# Replacements in a nanobody against a SnoaL-like domain-containing protein

Target, a SnoaL-like domain-containing protein: MNQTETNQTEATRTAATTYFDAWRARDFERLRTVLAPDVDFVGVMGTATGADECIAGLRGMAESIMTDLVLQARVVEGADAMTWFDLITARTPPIPTANWSHVEDGLITRIRVTFDPRPLFGT

Starting nanobody (VHH), numbered sequentially along the chain: EVQLVESGGGLVQPGRSLTLSCAASGSTDPFDIMGWYRQAPGKQRELVAAIIGYLTDYADSVKGRFTISRDNAKNSIYLQMNSLRPEDTALYYCARRGFIDDEYDYWGQGTQVTVSS

A model of the two together, with the target as the first chain:
């Protein structure tokens, strides 16, 4: 394992940690600091291109659906972080959610999120 | 404070189509669930179709025949109802539901759809 891979892994861990800490705290100025200007987000309920759209989507989730998030696990290797967390809502059981984040130069450039949305529909 | 206004109901023959519209006014949130519900005489209100963002869900009885869609620029949702059957006869309601502040679910007045020969 070379020093470049170790340094990248720590930068990836820092960006992913900041993302979730800031989102949970609804600190969107801090959250923006770890998003690349051209970040590309693909999730279950929508997509976003660029940091402005991504922040708007994350803010919307926090204001409309998510009351909290509970970290279960994170695996970081090189430029990639996988974060498993529970999405907490007012009307559903906790929803297990996976986030993949790709990090370049300390900034998140790609985000992919998956979860089972059926509880949100009341089924 | 959201107001929902349905339109597009009417009397149609079996096998025909209708499009229902629901215009929302006031503050809106694209992550609220919007949807169509229906109530036939003597029955409980049931979900027909719902949308969150671009994700959709349908009652089994309407899958393949009905399509829900959203136009965020017009703050509106639509229900395209194809291959209508007499059992689709009902009062159709537009609804908007949130998750964080769930003391208020918003419902329209309803629009009647009658499918009869």
């Amino acid at each position: 394992m070379n020093q470049t891979e170790t340094n990248q892994t720590e930068a990836t861990r820092t960006a992913a940690t900041t993302y979730f800490d800031a989102w949970r705290a609804r600190d969107f100025e801090r959250l923006r600091t770890v998003l690349a200007p051209d970040v590309d987000f693909v999730g279950v309920m929508g997509t976003a291109t660029g940091a402005d759209e991504c922040i708007a989507g994350l803010r919307g989730m926090a204001e409309s659906i998510m009351t909290d998030l509970v970290l279960q696990a994170r695996v970081v290797e090189g430029a990639d972080a996988m974060t498993w967390f529970d999405l907490i809502t007012a009307r559903t059981p906790p929803i297990p959610t996976a986030n993949w984040s790709h990090v370049e130069d300390g900034l998140i450039t790609r985000i992919r999120v998956t979860f089972d949305p059926r509880p949100l529909f009341g089924t | 404070e959201v107001q929902l206004v349905e339109s597009g109901g009417g009397l149609v023959q079996p096998g025909r189509s209708l499009t229902l519209s629901c215009a929302a006014s006031g503050s809106t949130d694209p992550f609220d669930i919007m949807g169509w519900y229906r109530q036939a005489p003597g029955k409980q209100r049931e979900l027909v179709a719902a949308i969150i963002g671009y994700l959709t869900d349908y009652a089994d009885s309407v899958k393949g025949r009905f399509t829900i869609s959203r136009d965020n620029a017009k703050n509106s949702i639509y229900l395209q109802m194809n291959s209508l059957r007499p059992e689709d006869t009902a009062l159709y309601y537009c609804a908007r539901r949130g998750f964080i502040d769930d003391e208020y679910d918003y419902w329209g007045q309803g629009t009647q759809v009658t499918v009869s020969s």

All structures and outcomes below were computed predictions, and none was measured.

## Trial 1: L55D, T56M, F99K, D105Y

Binder Leu55 rested on target Pro117 and Phe121, which binder Thr56 grazed. Binder Phe99 lay against target Ile65, Arg91 and Leu120, and binder Asp105 formed a salt bridge with that arginine. The replacements were predicted to diminish binding greatly. No reliable pose emerged, but placing charges at nonpolar contacts while removing a salt bridge was probably costly.

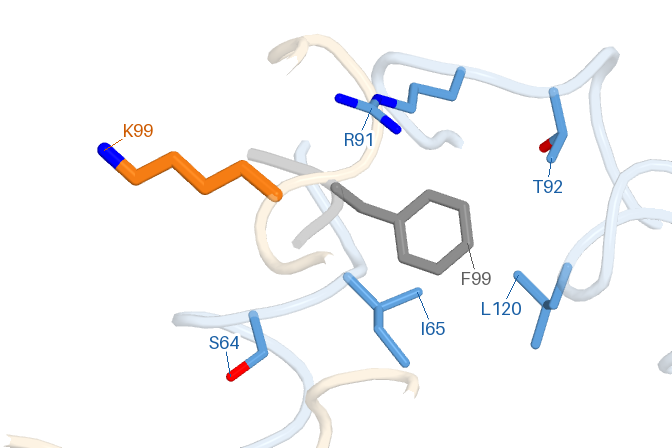
F99K laid onto the earlier design's pose, with the old side chain gray, the new one orange and target residues including Ile65, Arg91 and Leu120 blue. Only one of the repeated predictions is pictured each time, with dashes for its possible hydrogen bonds; the text counts only contacts that most of the models share.

## Trial 2: F31K, I51T

In CDR1, Phe31 sat among target Met45, Gly57, Gly60, Met61 and Ile65, while binder Ile51 brushed target Phe121. A large reduction in affinity was expected. The variant could not be placed with confidence; lysine plausibly suited this mostly helical, uncharged patch poorly.

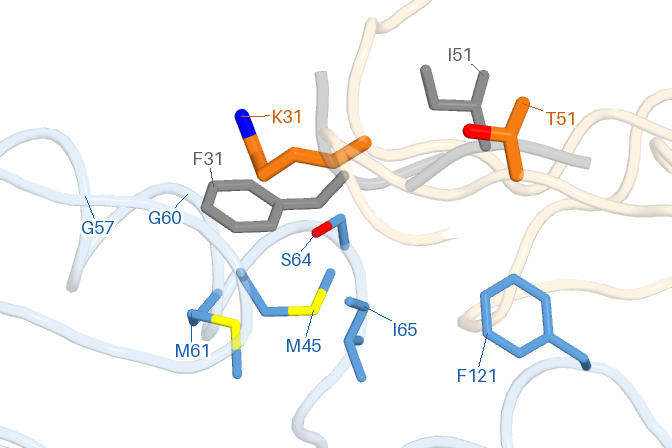
F31K and I51T with target Met45, Met61, Ile65 and Phe121.

## Trial 3: F31N, A50W, F99W, D102E

Binder Phe31 and Phe99 both contacted target Ile65. Binder Ala50 met target Phe121, and binder Asp102 paired with target Arg91. This set was predicted to diminish binding sharply. Its pose was uncertain, leaving lost nonpolar contact and crowding by the tryptophans as possible causes.

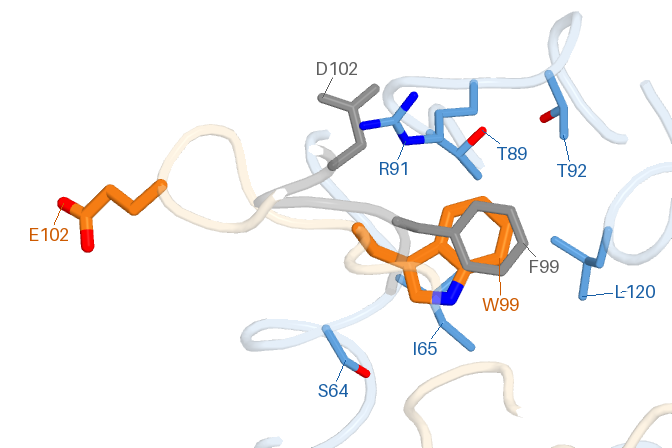
F99W and D102E with target Ile65, Arg91 and Leu120.

## Trial 4: L55D, F99I

Binder Leu55 covered target Pro117 and Phe121, and binder Phe99 met target Ile65, Arg91 and Leu120. The pair was expected to reduce affinity greatly, so the starting design remained the incumbent. Again no dependable pose resulted. Burying aspartate was a suspect shared with trial 1, although position 99 changed both times.

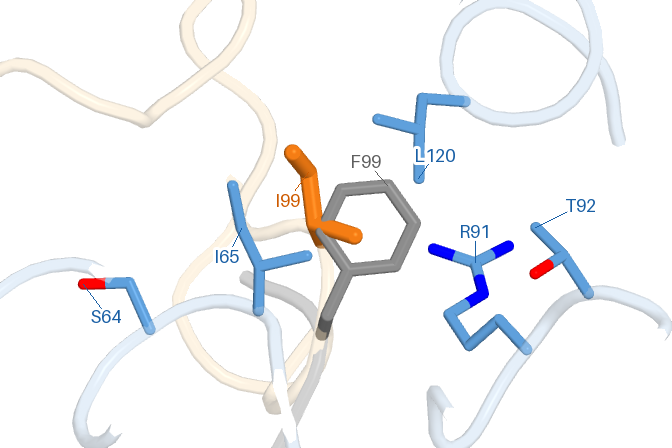
F99I with target Ile65, Arg91 and Leu120.

## Trial 5: D29Y, G53A

Binder Asp29 hydrogen-bonded to target Ser64, and binder Gly53 scarcely reached target Met45. The replacements were predicted to boost binding, and both entered the incumbent. Tyr29 only skimmed the serine, but Ala53 settled against the methionine, and the hydrogen bond from binder Tyr54 moved from the backbone of target Gly43 to that of Val44. The added methyl group may have filled a small gap.

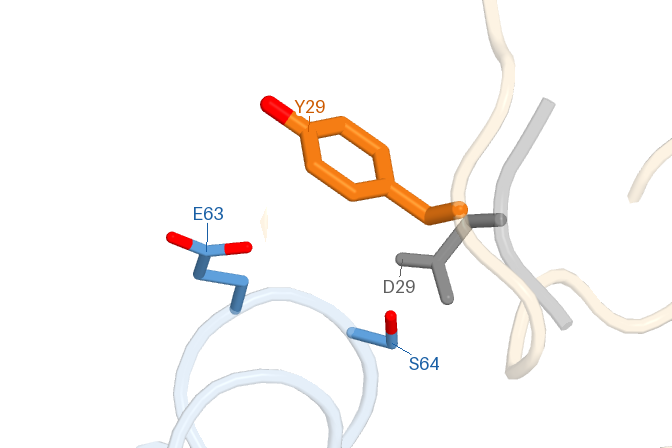
D29Y with target Glu63 and Ser64.

## Trial 6: I33L, A53G, Y54S, F99H

Binder Ile33 touched target Phe121, binder Ala53 and Tyr54 lay on target Met45, and binder Phe99 met target Ile65 and Leu120. Predicted binding was essentially unchanged, and the incumbent stayed. Leu33 kept the phenylalanine contact, while Gly53 and His99 made only glancing contacts. Ser54 hydrogen-bonded to the backbone of target Met45, which, with new packing by binder Ile52, Leu55 and Ile100, may have offset the losses.

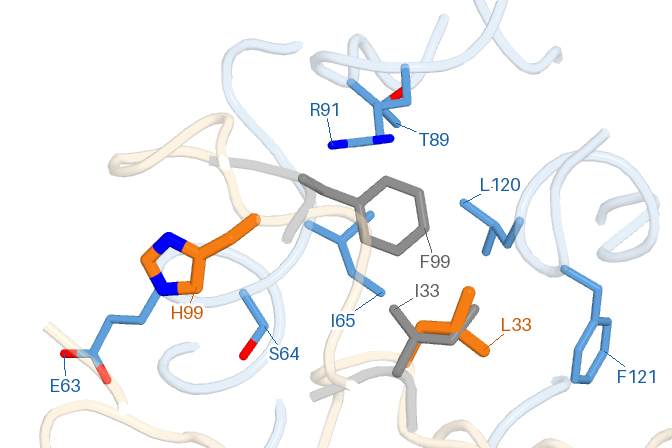
F99H and I33L with target Glu63, Ser64, Leu120 and Phe121.

## Trial 7: I33L, Y104W

Binder Ile33 leaned on target Phe121, whereas binder Tyr104 had no lasting target contact. Enhanced affinity was expected, and both replacements were carried forward. Leu33 still met the phenylalanine, and Trp104 found no steady partner. Elsewhere, binder Tyr29 gained packing against target Glu63 and Ser64, and binder Pro30 against target Gly60, suggesting an indirect benefit through the seating of CDR1.

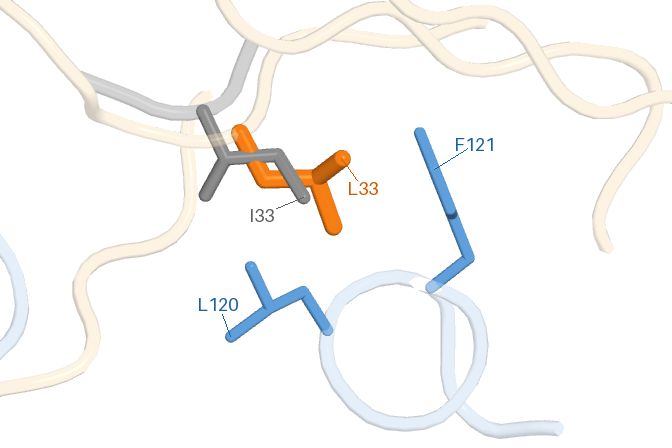
I33L with target Leu120 and Phe121.

## Trial 8: T56V, D57M

In CDR2, Thr56 grazed target Phe121 and Asp57 packed against it. The replacements were predicted to diminish binding and were not kept. Val56 and Met57 made the same contacts as their predecessors, so the contacts did not explain the result.

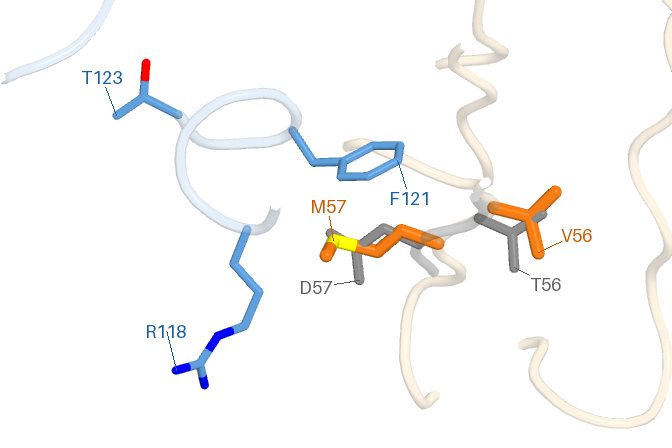
D57M and T56V with target Arg118, Phe121 and Thr123.

## Trial 9: Y29F, Y54E, T56V, G98A

Binder Tyr29 lay against target Glu63 and Ser64, and binder Tyr54 engaged target Val44 and Met45. Binder Thr56 brushed target Phe121, and the backbone of binder Gly98 hydrogen-bonded to target Arg91. Expected affinity was reduced relative to the incumbent. Ala98 preserved its bond, but Phe29 lost steady contact and Glu54 hardly reached the methionine. Those losses probably outweighed new packing by binder Leu55.

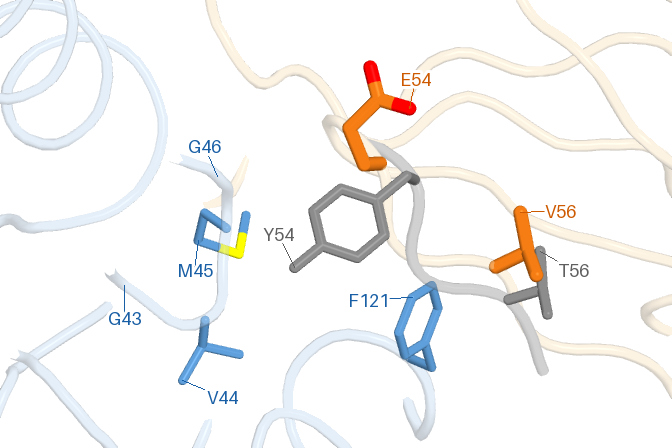
Y54E and T56V with target Val44, Met45 and Phe121.

## Trial 10: F31S, A50L

Binder Phe31 contacted target Met45, Gly60, Met61, Ser64 and Ile65, and binder Ala50 touched target Phe121. Diminished binding was predicted, and the incumbent stood. Leu50 retained its partner. Ser31 hydrogen-bonded to target Ser64 and the Gly60 backbone but left the methionines, suggesting that polar bonds could not substitute for the ring's packing.

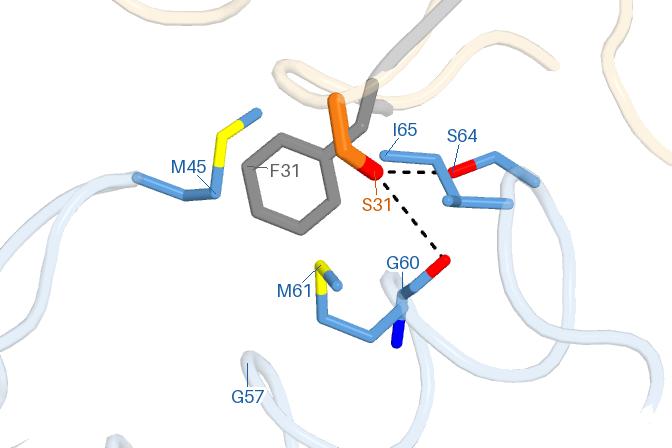
F31S with target Met45, Gly60, Met61 and Ser64.

## Trial 11: Y54V, L55V, D57H, R97I

Binder Tyr54 lay on target Met45 and bonded to the backbone of target Val44. Binder Leu55 and Asp57 shared target Phe121, and binder Arg97 sat near the like-charged target Arg91. The combination was expected to enhance affinity and became the incumbent.

Val54 kept the methionine contact without the hydrogen bond. Val55 spanned target Val44, Met45, Pro117 and Phe121, His57 added target Thr123, and Ile97 just grazed target Arg91. Relief of charge repulsion and broader CDR2 packing were both plausible causes, though neither was tested alone.

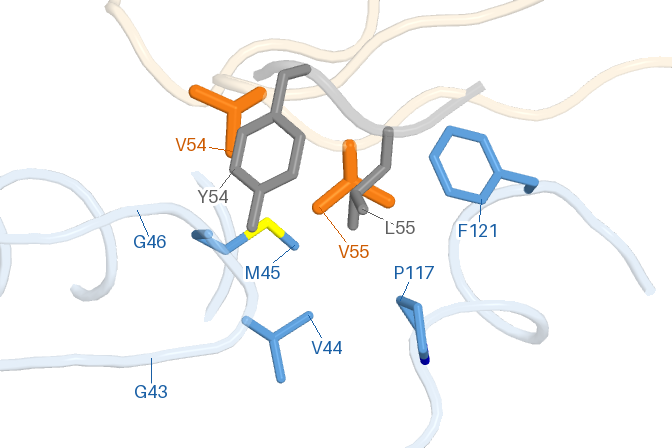
L55V and Y54V with target Val44, Met45, Pro117 and Phe121.

## Trial 12: F31T, H57V, F99L, I100Y

Binder Phe31 occupied the patch around target Met45 and Met61, and binder His57 touched target Phe121 and Thr123. In CDR3, Phe99 met target Ile65 and Leu120, and Ile100 lay along target Glu63 to Ile65. The replacements were predicted to diminish binding severely. Thr31 traded the methionines for hydrogen bonds, Val57 lost target Thr123, and Leu99 made only faint contacts. Tyr100 bonded to target Arg26, apparently too little to repay the lost packing.

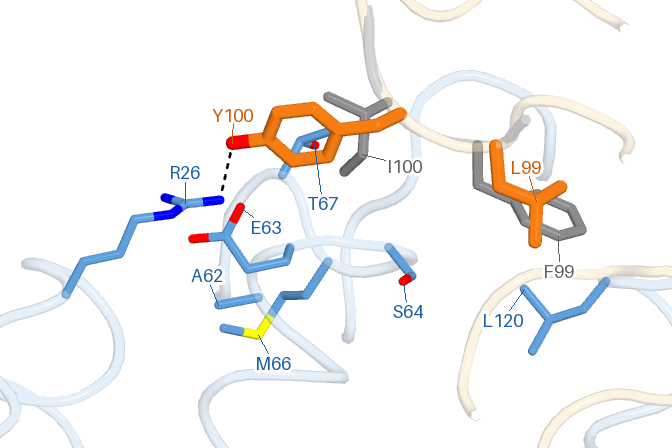
I100Y and F99L with target Arg26, Ser64, Met66 and Leu120.

## Trial 13: F99L, I100T

Binder Phe99 touched target Ile65 and Leu120 and shared a backbone hydrogen bond with target Ala90; binder Ile100 met target Glu63, Ser64 and Ile65. Expected affinity stayed about level, and the incumbent was retained. Leu99 kept the backbone bond and rested on target Ile65 and Arg91, while Thr100 contacted target Ser64, Ile65 and Thr67. An aromatic ring therefore seemed dispensable at position 99.

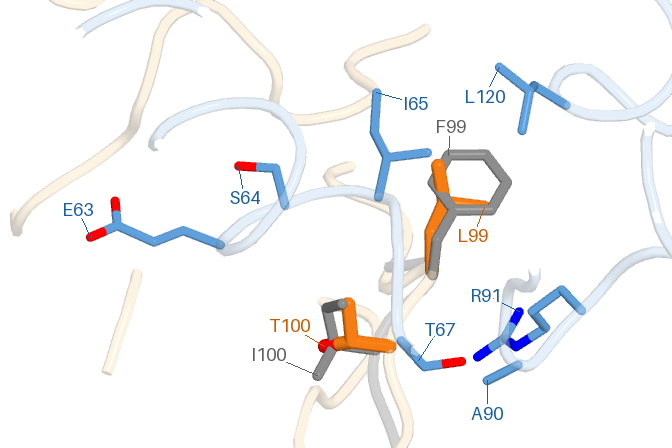
F99L and I100T with target Ile65, Thr67, Ala90 and Arg91.

## Trial 14: V54W, D105W

Binder Val54 sat on target Met45, and binder Asp105 formed the salt bridge with target Arg91. A steep reduction in affinity was expected. Each tryptophan only skimmed its predecessor's partner, and binder Gly98 lost its backbone bond to the arginine. Losing this polar anchor probably mattered, perhaps along with a poor fit of Trp54.

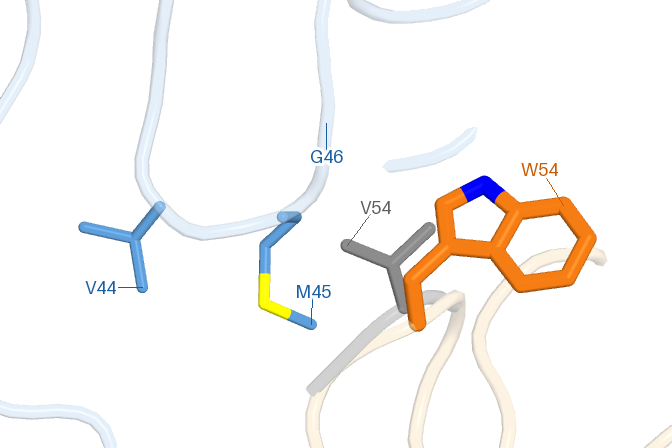
V54W with target Val44, Met45 and Gly46.

## Trial 15: D32T, I97D

Binder Asp32 hydrogen-bonded to target Ser64, and binder Ile97 lightly touched target Arg91. The pair was predicted to diminish binding. Asp97 gained a salt bridge to the arginine, but Thr32 had no stable contact, and binder Gly98 and Phe99 lost their backbone bonds to target Arg91 and Ala90. The new charge pair may have come at the cost of CDR3's alignment.

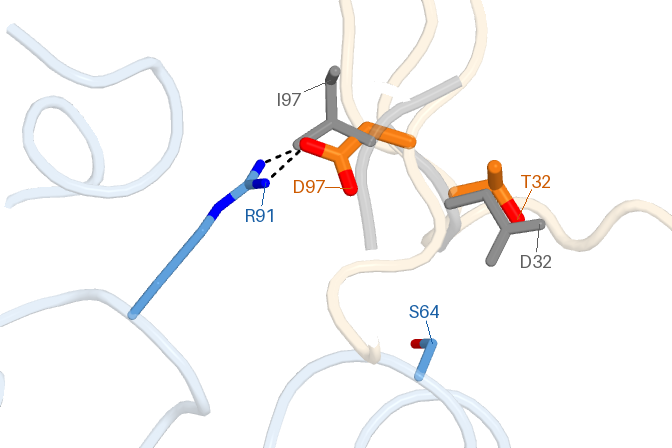
I97D and D32T with target Ser64 and Arg91.

## Trial 16: I97Y, D105G

Binder Ile97 grazed target Arg91, with which binder Asp105 was ion-paired. These replacements were expected to reduce affinity, leaving the incumbent in place. Tyr97 packed against the arginine and hydrogen-bonded to it, but the salt bridge disappeared, as did the backbone bonds from binder Gly98 and Phe99. The new contacts seemingly could not replace that network.

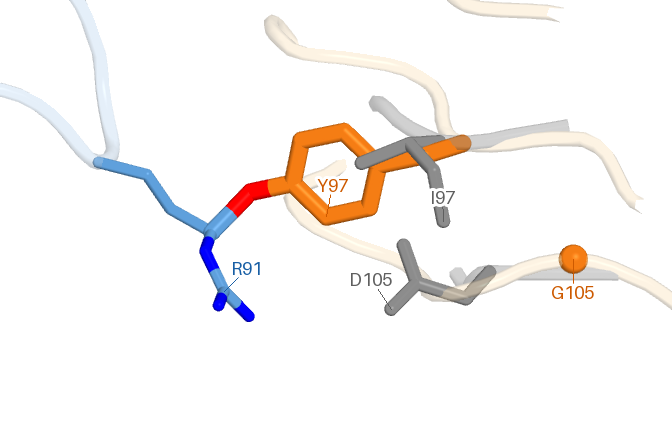
I97Y and D105G with target Arg91.

## The resulting design and the target's preferences

The best design came from trial 11 and carried D29Y, I33L, G53A, Y54V, L55V, D57H, R97I and Y104W. Together these were predicted to boost binding greatly over the start, with a confidently modelled interface.

Final sequence: EVQLVESGGGLVQPGRSLTLSCAASGSTYPFDLMGWYRQAPGKQRELVAAIIAVVTHYADSVKGRFTISRDNAKNSIYLQMNSLRPEDTALYYCARIGFIDDEWDYWGQGTQVTVSS

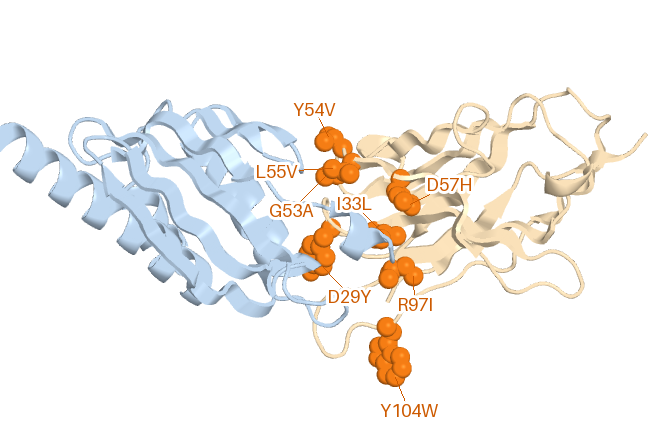
The final complex, with the target pale blue, the binder pale orange and side chains differing from the start as orange spheres.

The predictions favored a largely nonpolar interface. Phenylalanine at binder position 31 covered target Met45 and the helix around Met61. Compact aliphatic residues at binder positions 52 to 55 gathered around the same Met45 and extended to target Pro117, Leu120 and Phe121, the last also met by binder Leu33, Ala50 and His57. Binder Phe99 and Ile100 covered target Ile65, although a leucine and threonine pair served about equally well.

The favored polar contacts joined binder Asp32 to target Ser64, binder Asp105 to target Arg91, and the CDR3 backbone to target Ala90 and Arg91, with an uncharged isoleucine at binder position 97.

Because replacements were always combined, the cautions remained inferences. The predictions disfavored polar or charged residues at binder position 31, acidic residues at 54 or 55, removal of Asp105, and new side-chain bonds to target Arg91 gained at the expense of CDR3's backbone hydrogen bonds.